# Minibinder variants against a PepSY domain-containing protein

The target is a PepSY domain-containing protein from an unclassified Colwellia.

Target sequence: MKRLNLLTSLSSLKSVALVTLLTVGTISASWAGSNKQELAITKSIIEKSGITAQHTIKQVQQDYNGIIYSYELDDEEGVYYHEVKLIDIEADKKIKLTISIQDGSIVNEEKSRLFSWFSEDDRIVTAKKLAKMDYSMLNAIDAINLDLSSLLTEIEVEDKQGILFFELETISAKGKKDWLVDINNNQLIPVFKK

Starting binder: GLEKVRARIRRKVSRGIPNIDGKSLEDIVDFFEDKVKKALEEADEVNEEEVKKIVSSVMKAVGKFIIVYKYKKEKEEKKQ

Backbone model:
């Protein structure tokens, strides 16, 4: 199983679908009022384990070549995982990691070729721009000065009209908060919610 | 004072976000004026050249904010 999955993951999404079916199917009930309770339980698990988003991103940065362009605390049927996406230009790979919040183990790793003739995702284009800069997702996390009461739930790199920035989402007792960090000068771009 | 700077910020935001409500506009103007004010307080010397540099930097930040604001609004509309 291990050998064939590695070879097919270089060129096929079928290995990914098979692993996804074994781990848990996705439920799009993220609107439910129980999000608050699930996130509180998840936060407690992370506090006990020490396997934070920051810890996980740092570990992936140490263990993998390339640049991390996406992070999400995402659930599969109410069980939350750290989901990390990165590209390795030198190895011609894009990699998606699903990582346990309980022990930091990689529960799923999807690899595919980075090169595409006809259908390059805008996020991959942006990630390649990020890879040329001396700036990482950890720099953006540092820039928002997150306190211990807040939980990082999503980080994405964006390019809008040549402005390259990280968009971060956090949740705390005060609710959800969005943060924007300009990659060129490491400054917060203000967000006004009303 | 900073009346000319506020007017400049307000004009730039109003042009970039034509249908912005008055309260949001004033909140944005207050925020960027505060950035100018804090930068002036942190400056070792406050002369005409330094003021021009600070205001120019803030006006560039206003421009970036307008672009990203439009993106955030478009993204919010797609989710609904």
């Amino acid at each position: 199983m291990k050998r064939l999955n590695l070879l097919t993951s270089l060129s096929s999404l079928k290995s990914v679908a098979l692993v996804t079916l074994l781990t848990v199917g996705t439920i799009s009930a993220s609107w439910a009022g129980s999000n608050k309770q699930e996130l509180a339980i998840t936060k407690s698990i992370i506090e006990k384990s020490g396997i934070t988003a920051q810890h996980t991103i740092k570990q992936v940065q140490q263990d993998y070549n390339g640049i991390i362009y996406s992070y999400e605390l995402d659930d599969e049927e109410g069980v939350y995982y750290h989901e990390v996406k990165l590209i390795d230009i030198e190895a011609d790979k894009k990699i998606k990691l699903t990582i346990s919040i309980q022990d930091g183990s990689i529960v799923n790793e999807e690899k595919s070729r980075l090169f595409s003739w006809f259908s390059e995702d805008d996020r991959i284009v942006t990630a390649k721009k990020l890879a040329k800069m001396d700036y990482s997702m950890l720099n953006a996390i540092d820039a928002i000065n997150l306190d211990l009461s807040s939980l990082l739930t999503e980080i994405e790199v964006e390019d809008k009209q040549g402005i390259l920035f990280f968009e971060l989402e956090t949740i705390s007792a005060k609710g959800k908060k969005d943060w924007l960090v300009d990659i060129n000068n490491n400054q917060l771009i203000p967000v006004f919610k009303k | 004072g900073l009346e000319k700077v506020r007017a400049r910020i307000r004009r730039k935001v109003s042009r970039g976000i034509p249908n912005i409500d008055g309260k949001s506009l004033e909140d944005i103007v207050d925020f960027f004026e505060d950035k100018v004010k804090k930068a002036l307080e942190e400056a070792d010397e406050v002369n005409e050249e330094e003021v021009k540099k600070i205001v120019s930097s803030v006006m560039k930040a206003v421009g970036k904010f307008i672009i990203v604001y439009k993106y955030k609004k478009e993204k919010e509309e797609k989710k609904q």

All structures and outcomes below are computed predictions, and none has been confirmed by experiment.

## 1. Ile67 to Glu

Binder Ile67, in helix 3, becomes Glu. The starting design, the first incumbent, cannot be placed reliably on the target, so its contacts are unknown. Once the mutation is introduced, the predicted interaction weakens. The variant's placement is also uncertain, leaving no contacts to explain the loss.

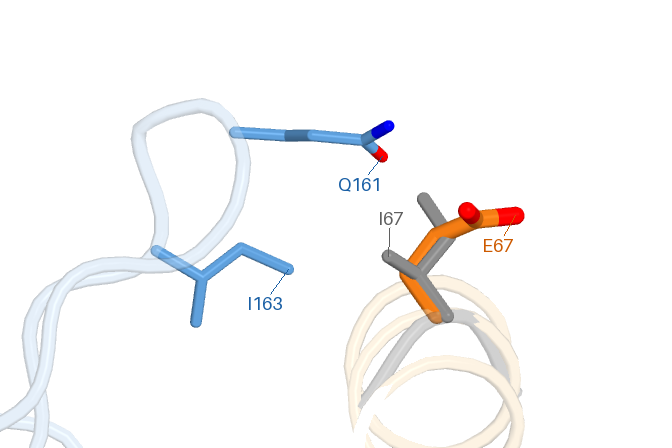
Ile67 to Glu near target Gln161 and Ile163, with the old binder laid onto the new pose (old side chain gray, new orange, target residues blue). In every panel, a dashed line is a polar contact in that particular model; the text goes by what most predictions agree on, which may be fewer bonds.

## 2. Phe65 to Lys

Binder Phe65, in helix 3 and likewise without known contacts, becomes Lys. This variant is predicted to engage the target less strongly than the incumbent does. It has no dependable pose either, so a preference for a nonpolar residue here is only a guess.

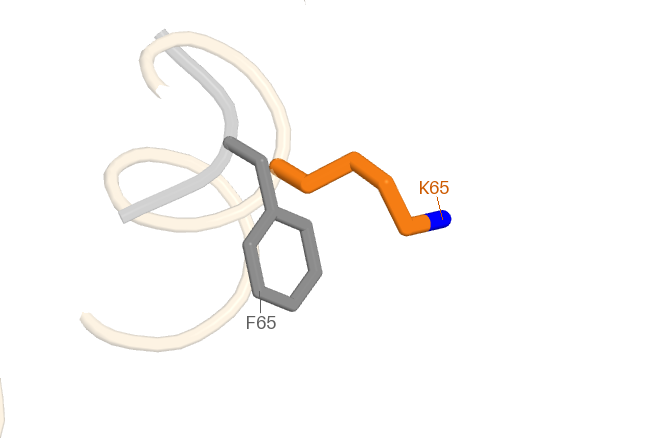
Phe65 to Lys, with the old binder laid onto the new pose and no target residue close enough to draw.

## 3. Lys72 to Arg and Lys75 to Arg

Two lysines of binder helix 3, their contacts undefined, become arginines. Versus the incumbent, this variant is predicted to be by far the stronger binder, and it takes over. A defined pose emerges: Arg72 forms salt bridges with target Glu167 and Asp178 and rests against Leu180, while Arg75 also pairs with Glu167. Charge is unchanged, so arginine's broad guanidinium group probably suits these carboxylates better than lysine's amine. Neither mutation can be credited alone.

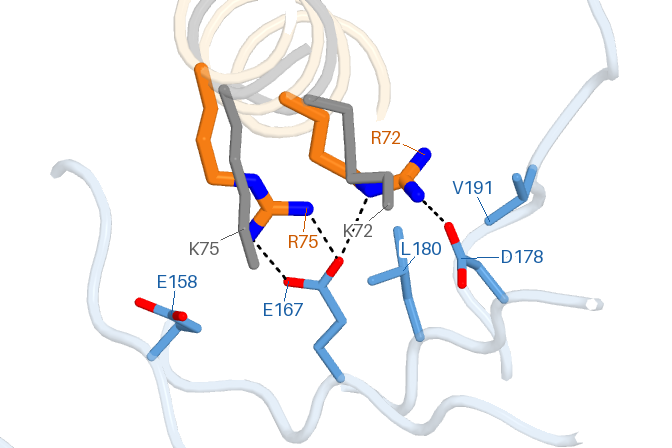
Lys72 to Arg and Lys75 to Arg, with target Glu158, Glu167, Asp178, Leu180 and Val191.

## 4. Phe31 to Tyr

Binder Phe31, in helix 2, lies against target loop residues Pro190 and Phe192. The prediction for Phe31 to Tyr is better binding, and the mutation is kept. Tyr31 touches the same residues, so the contacts do not explain the gain.

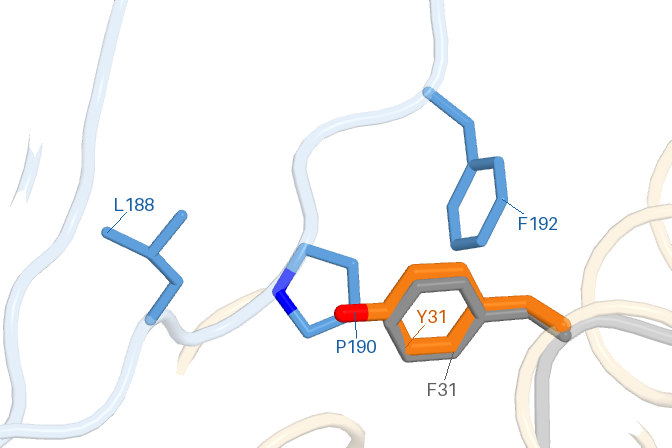
Phe31 to Tyr, with target Leu188, Pro190 and Phe192.

## 5. Ile28 to Met and Tyr71 to Arg

Binder Ile28, in helix 2, touches target Phe192. Binder Tyr71, in helix 3, hydrogen-bonds to target Glu158 and lies against Lys160 and Phe165. Once Ile28 to Met and Tyr71 to Arg are introduced, the modelled interaction weakens sharply. No reliable pose remains. Losing the ring beside Phe165 may matter, but the two effects cannot be separated.

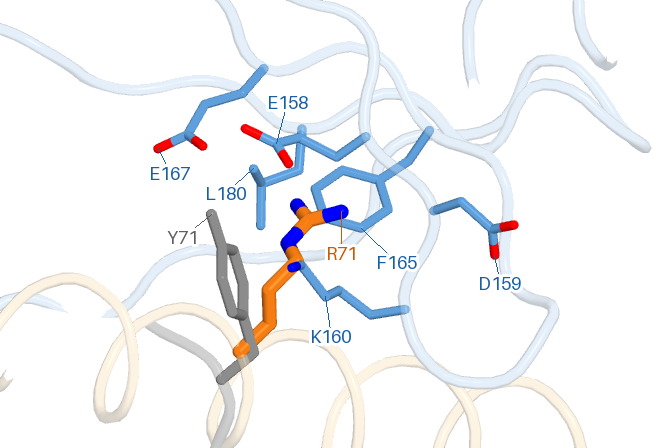
Tyr71 to Arg, laid onto the earlier pose, with target residues including Glu158, Lys160, Phe165 and Glu167.

## 6. Tyr31 to Ile

Binder Tyr31, which covers target Pro190 and Phe192, becomes Ile. The variant is expected to engage the target far less strongly than the incumbent does. The binder adopts a different pose, in which Ile31 has no consistent partner. A short, branched side chain probably cannot replace a flat ring against proline and phenylalanine.

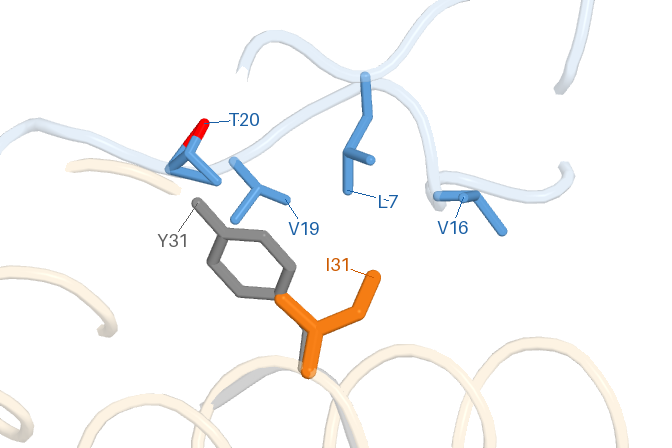
Tyr31 to Ile, with the old binder laid onto the new pose near target Leu7, Val16, Val19 and Thr20.

## 7. Tyr71 to Phe and Arg72 to Pro

Binder Tyr71, contacting target Glu158, Lys160 and Phe165, becomes Phe. Its neighbor Arg72, bridging target Glu167 and Asp178 and touching Leu180 and Val191, becomes Pro. Versus the incumbent, this is predicted to be much the weaker binder. The pose shifts, and neither new residue keeps a stable contact. Proline removes the charge and tends to break helices, making it a plausible cause, though it is not tested alone.

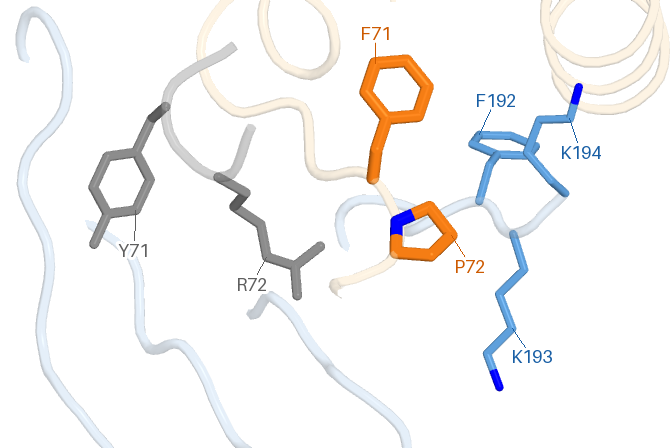
Tyr71 to Phe and Arg72 to Pro, with the old binder laid onto the new pose near target Phe192, Lys193 and Lys194.

## 8. Tyr71 to Phe and Arg75 to Leu

Binder Tyr71, hydrogen-bonded to target Glu158, becomes Phe, while Arg75, paired with target Glu167, becomes Leu. The computed verdict is far worse binding. The binder can no longer be placed with confidence. Both mutations remove a polar partner for the acidic strand residues, and either could contribute.

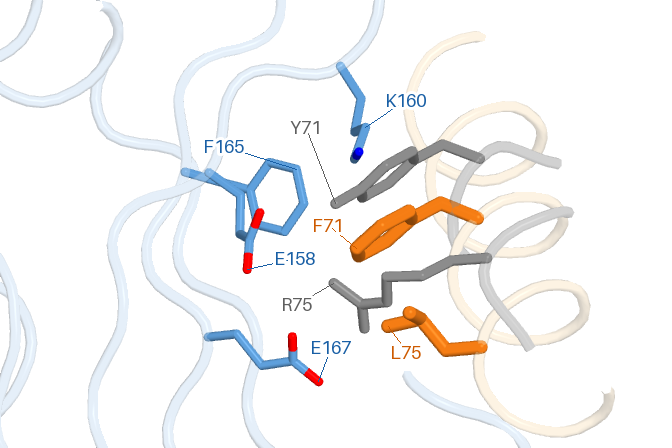
Tyr71 to Phe and Arg75 to Leu, with target Glu158, Lys160, Phe165 and Glu167.

## 9. Ile67 to Ser

In the incumbent, binder Ile67 sits against target Gln161 and Ile163. Once Ile67 to Ser is introduced, the predicted interaction weakens greatly. Ser67 only grazes those residues and Lys160, and a new salt bridge from binder Arg75 to target Glu158 does not compensate. The position appears to need nonpolar bulk.

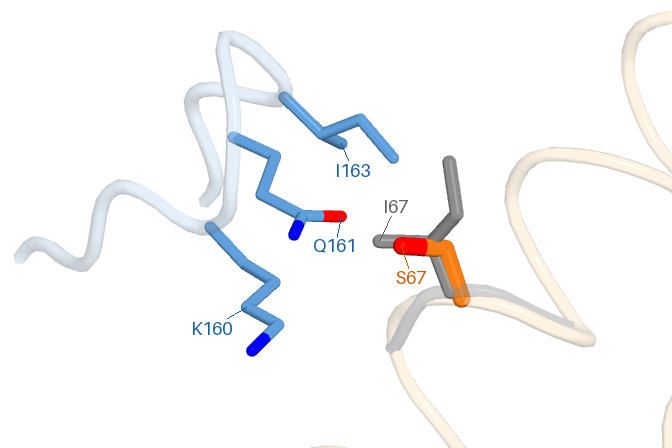
Ile67 to Ser, with target Lys160, Gln161 and Ile163.

## 10. Phe32 to Tyr and Val68 to Ala

Binder Phe32, in helix 2 against target Pro190, becomes Tyr. Binder Val68, in helix 3 against target Ile163, Phe165 and Ile189, becomes Ala. As modelled, the variant engages the target far less strongly than the incumbent does. Its pose is uncertain. Alanine may leave the hydrophobic patch underfilled, although the added hydroxyl at position 32 could also be responsible.

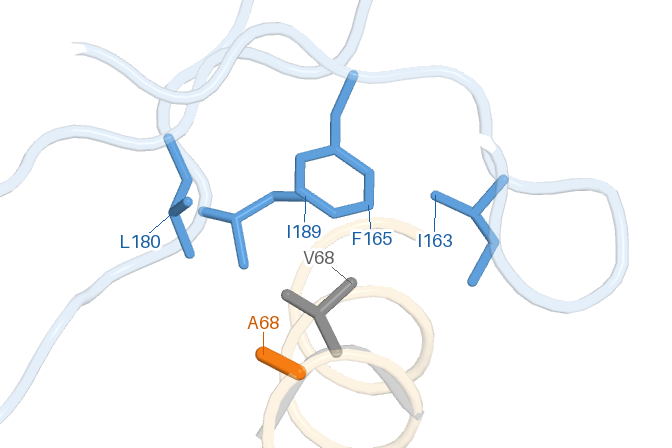
Val68 to Ala, laid onto the earlier pose, with target Ile163, Phe165, Leu180 and Ile189.

## 11. Phe65 to Trp and Tyr71 to Ser

Binder Phe65, against target Ile189, Pro190 and Phe192, becomes Trp, and Tyr71, contacting target Glu158, Lys160 and Phe165, becomes Ser. Versus the incumbent, this variant is expected to be a much weaker binder. Trp65 keeps its partners and adds a hydrogen bond to the Pro190 backbone, and binder Arg75 gains a salt bridge with Glu158. Ser71, however, reaches only Lys160. The lost ring may outweigh these gains, but a cost from Trp65 cannot be excluded.

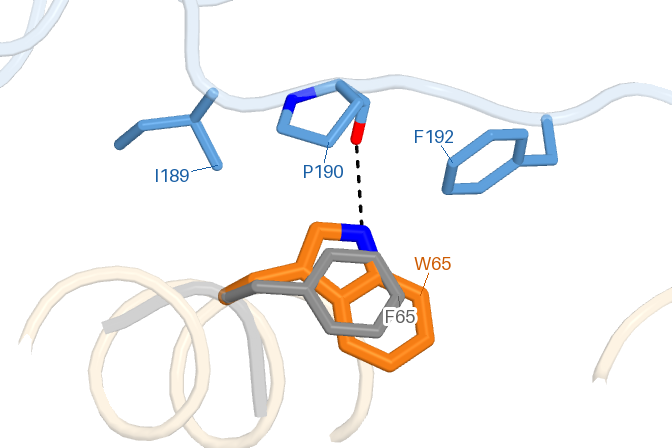
Phe65 to Trp, with target Ile189, Pro190 and Phe192.

## 12. Arg72 to Tyr

Binder Arg72 pairs with target Glu167 and Asp178 and lies along Leu180 and Val191. For Arg72 to Tyr, the prediction is far worse binding. Tyr72 makes only a hydrogen bond to Asp178, which suggests that a neutral donor cannot replace a positive charge between these carboxylates.

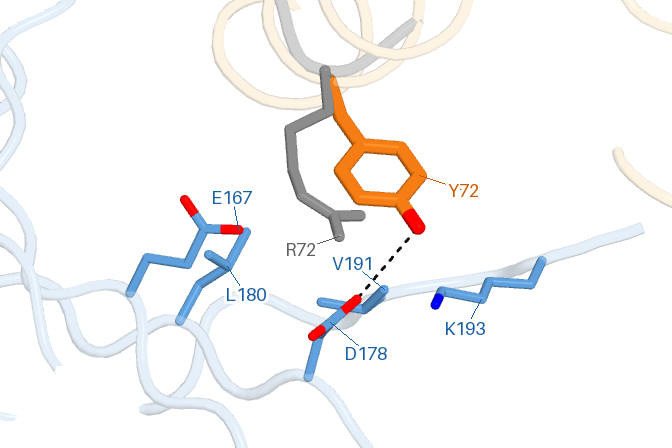
Arg72 to Tyr, with target Glu167, Asp178, Leu180, Val191 and Lys193.

## 13. Tyr71 to Trp

Binder Tyr71 hydrogen-bonds to target Glu158 and rests on Lys160 and Phe165. Once Tyr71 to Trp is introduced, the predicted interaction strengthens, and this variant becomes the incumbent. Trp71 loses the hydrogen bond but spreads across target Glu158, Lys160, Phe165 and Glu167. Broad aromatic coverage of the strands seems to matter more than that bond.

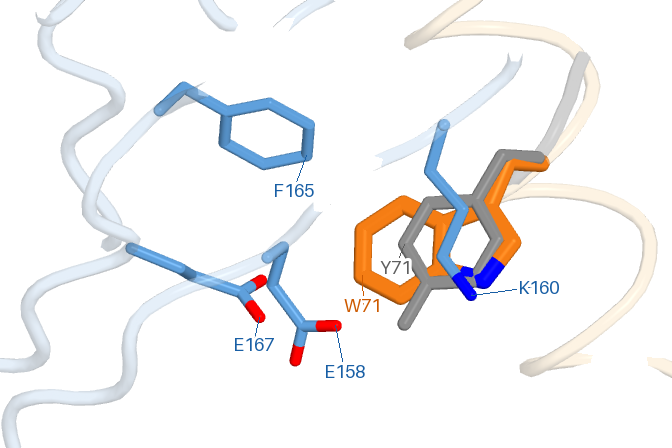
Tyr71 to Trp, with target Glu158, Lys160, Phe165 and Glu167.

## 14. Ile67 to Val

Binder Ile67, now touching target Lys160, Gln161 and Ile163, becomes Val. The variant is predicted to engage the target about as strongly as the incumbent, which stays. Val67 keeps the same partners, while binder Val68 trades target Ile163 for Leu180. A slightly smaller branched, nonpolar residue apparently suffices.

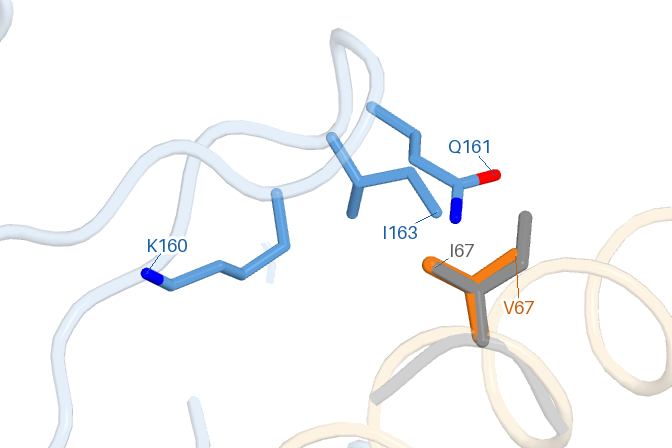
Ile67 to Val, with target Lys160, Gln161 and Ile163.

## 15. Arg72 to Glu

Binder Arg72, the salt-bridge partner of target Glu167 and Asp178, becomes Glu. Versus the incumbent, this is computed to be a far weaker binder. Glu72 loses the bridges and merely brushes target Leu180 and Val191, probably because the acidic pair repels it.

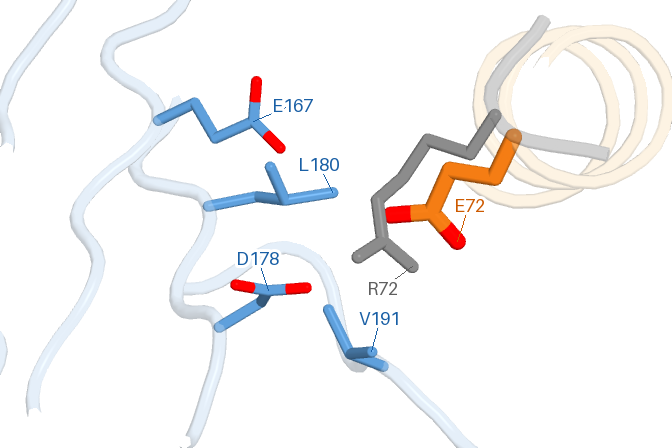
Arg72 to Glu, with target Glu167, Asp178, Leu180 and Val191.

## 16. Lys23 to Thr

Binder Lys23, in helix 2, has no persistent target contact. For Lys23 to Thr, the prediction is essentially no difference, and the incumbent stays. Thr23 also lacks a regular partner, consistent with a position outside the interface.

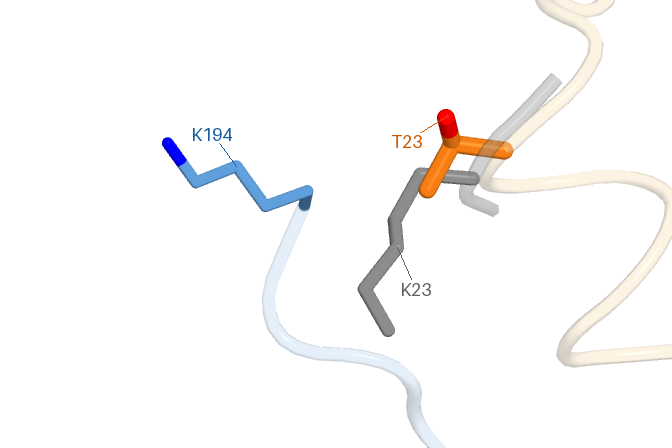
Lys23 to Thr, with target Lys194.

## 17. Lys73 to Gln and Arg75 to Glu

In binder helix 3, Lys73 has no stable target contact, while Arg75 pairs with target Glu167. Once Lys73 to Gln and Arg75 to Glu are introduced, the modelled interaction weakens severely. Neither new residue holds a contact. Charge reversal beside Glu167 is the likelier cause, though it is not isolated.

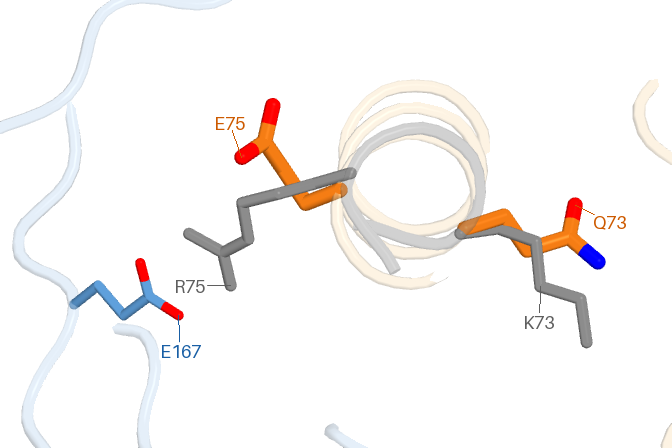
Lys73 to Gln and Arg75 to Glu, with target Glu167.

## Final design and what the target favors

The best design is variant 13, which carries Phe31 to Tyr, Tyr71 to Trp, Lys72 to Arg and Lys75 to Arg. It has a confidently modelled interface and is predicted to bind far better than the start.

Final binder: GLEKVRARIRRKVSRGIPNIDGKSLEDIVDYFEDKVKKALEEADEVNEEEVKKIVSSVMKAVGKFIIVYKWRKEREEKKQ

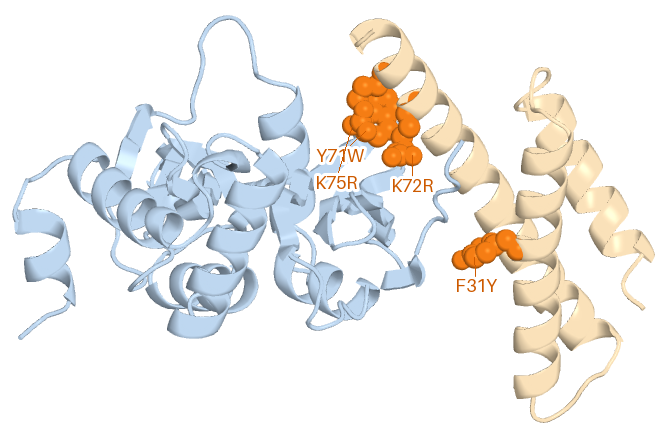
The final complex, with the target pale blue, the binder pale orange and side chains that differ from the start as orange spheres.

The predictions favor a helix 3 that presents arginines at positions 72 and 75 to the acidic patch of target Glu167 and Asp178. The evidence is firmest for position 72, since 75 never changes alone. They also favor a large aromatic at 71, Trp over Tyr, across target Lys160 and Phe165, and Ile or Val at 67 beside target Ile163.

At the target loop bearing Pro190 and Phe192, they favor an aromatic at binder position 31, Tyr over Phe, and Phe over Lys at 65. Binder Asp27, Ile28 and Phe32 also meet this loop, Val68 covers target Ile163 and Phe165, and Lys64 pairs with target Asp182, though none of these five is tested alone.

The predictions argue against Glu or Tyr at 72, Ser or Glu at 67, and Ile at 31. Paired mutations also cast doubt on Pro at 72, Leu or Glu at 75, Ala at 68 and nonaromatic residues at 71.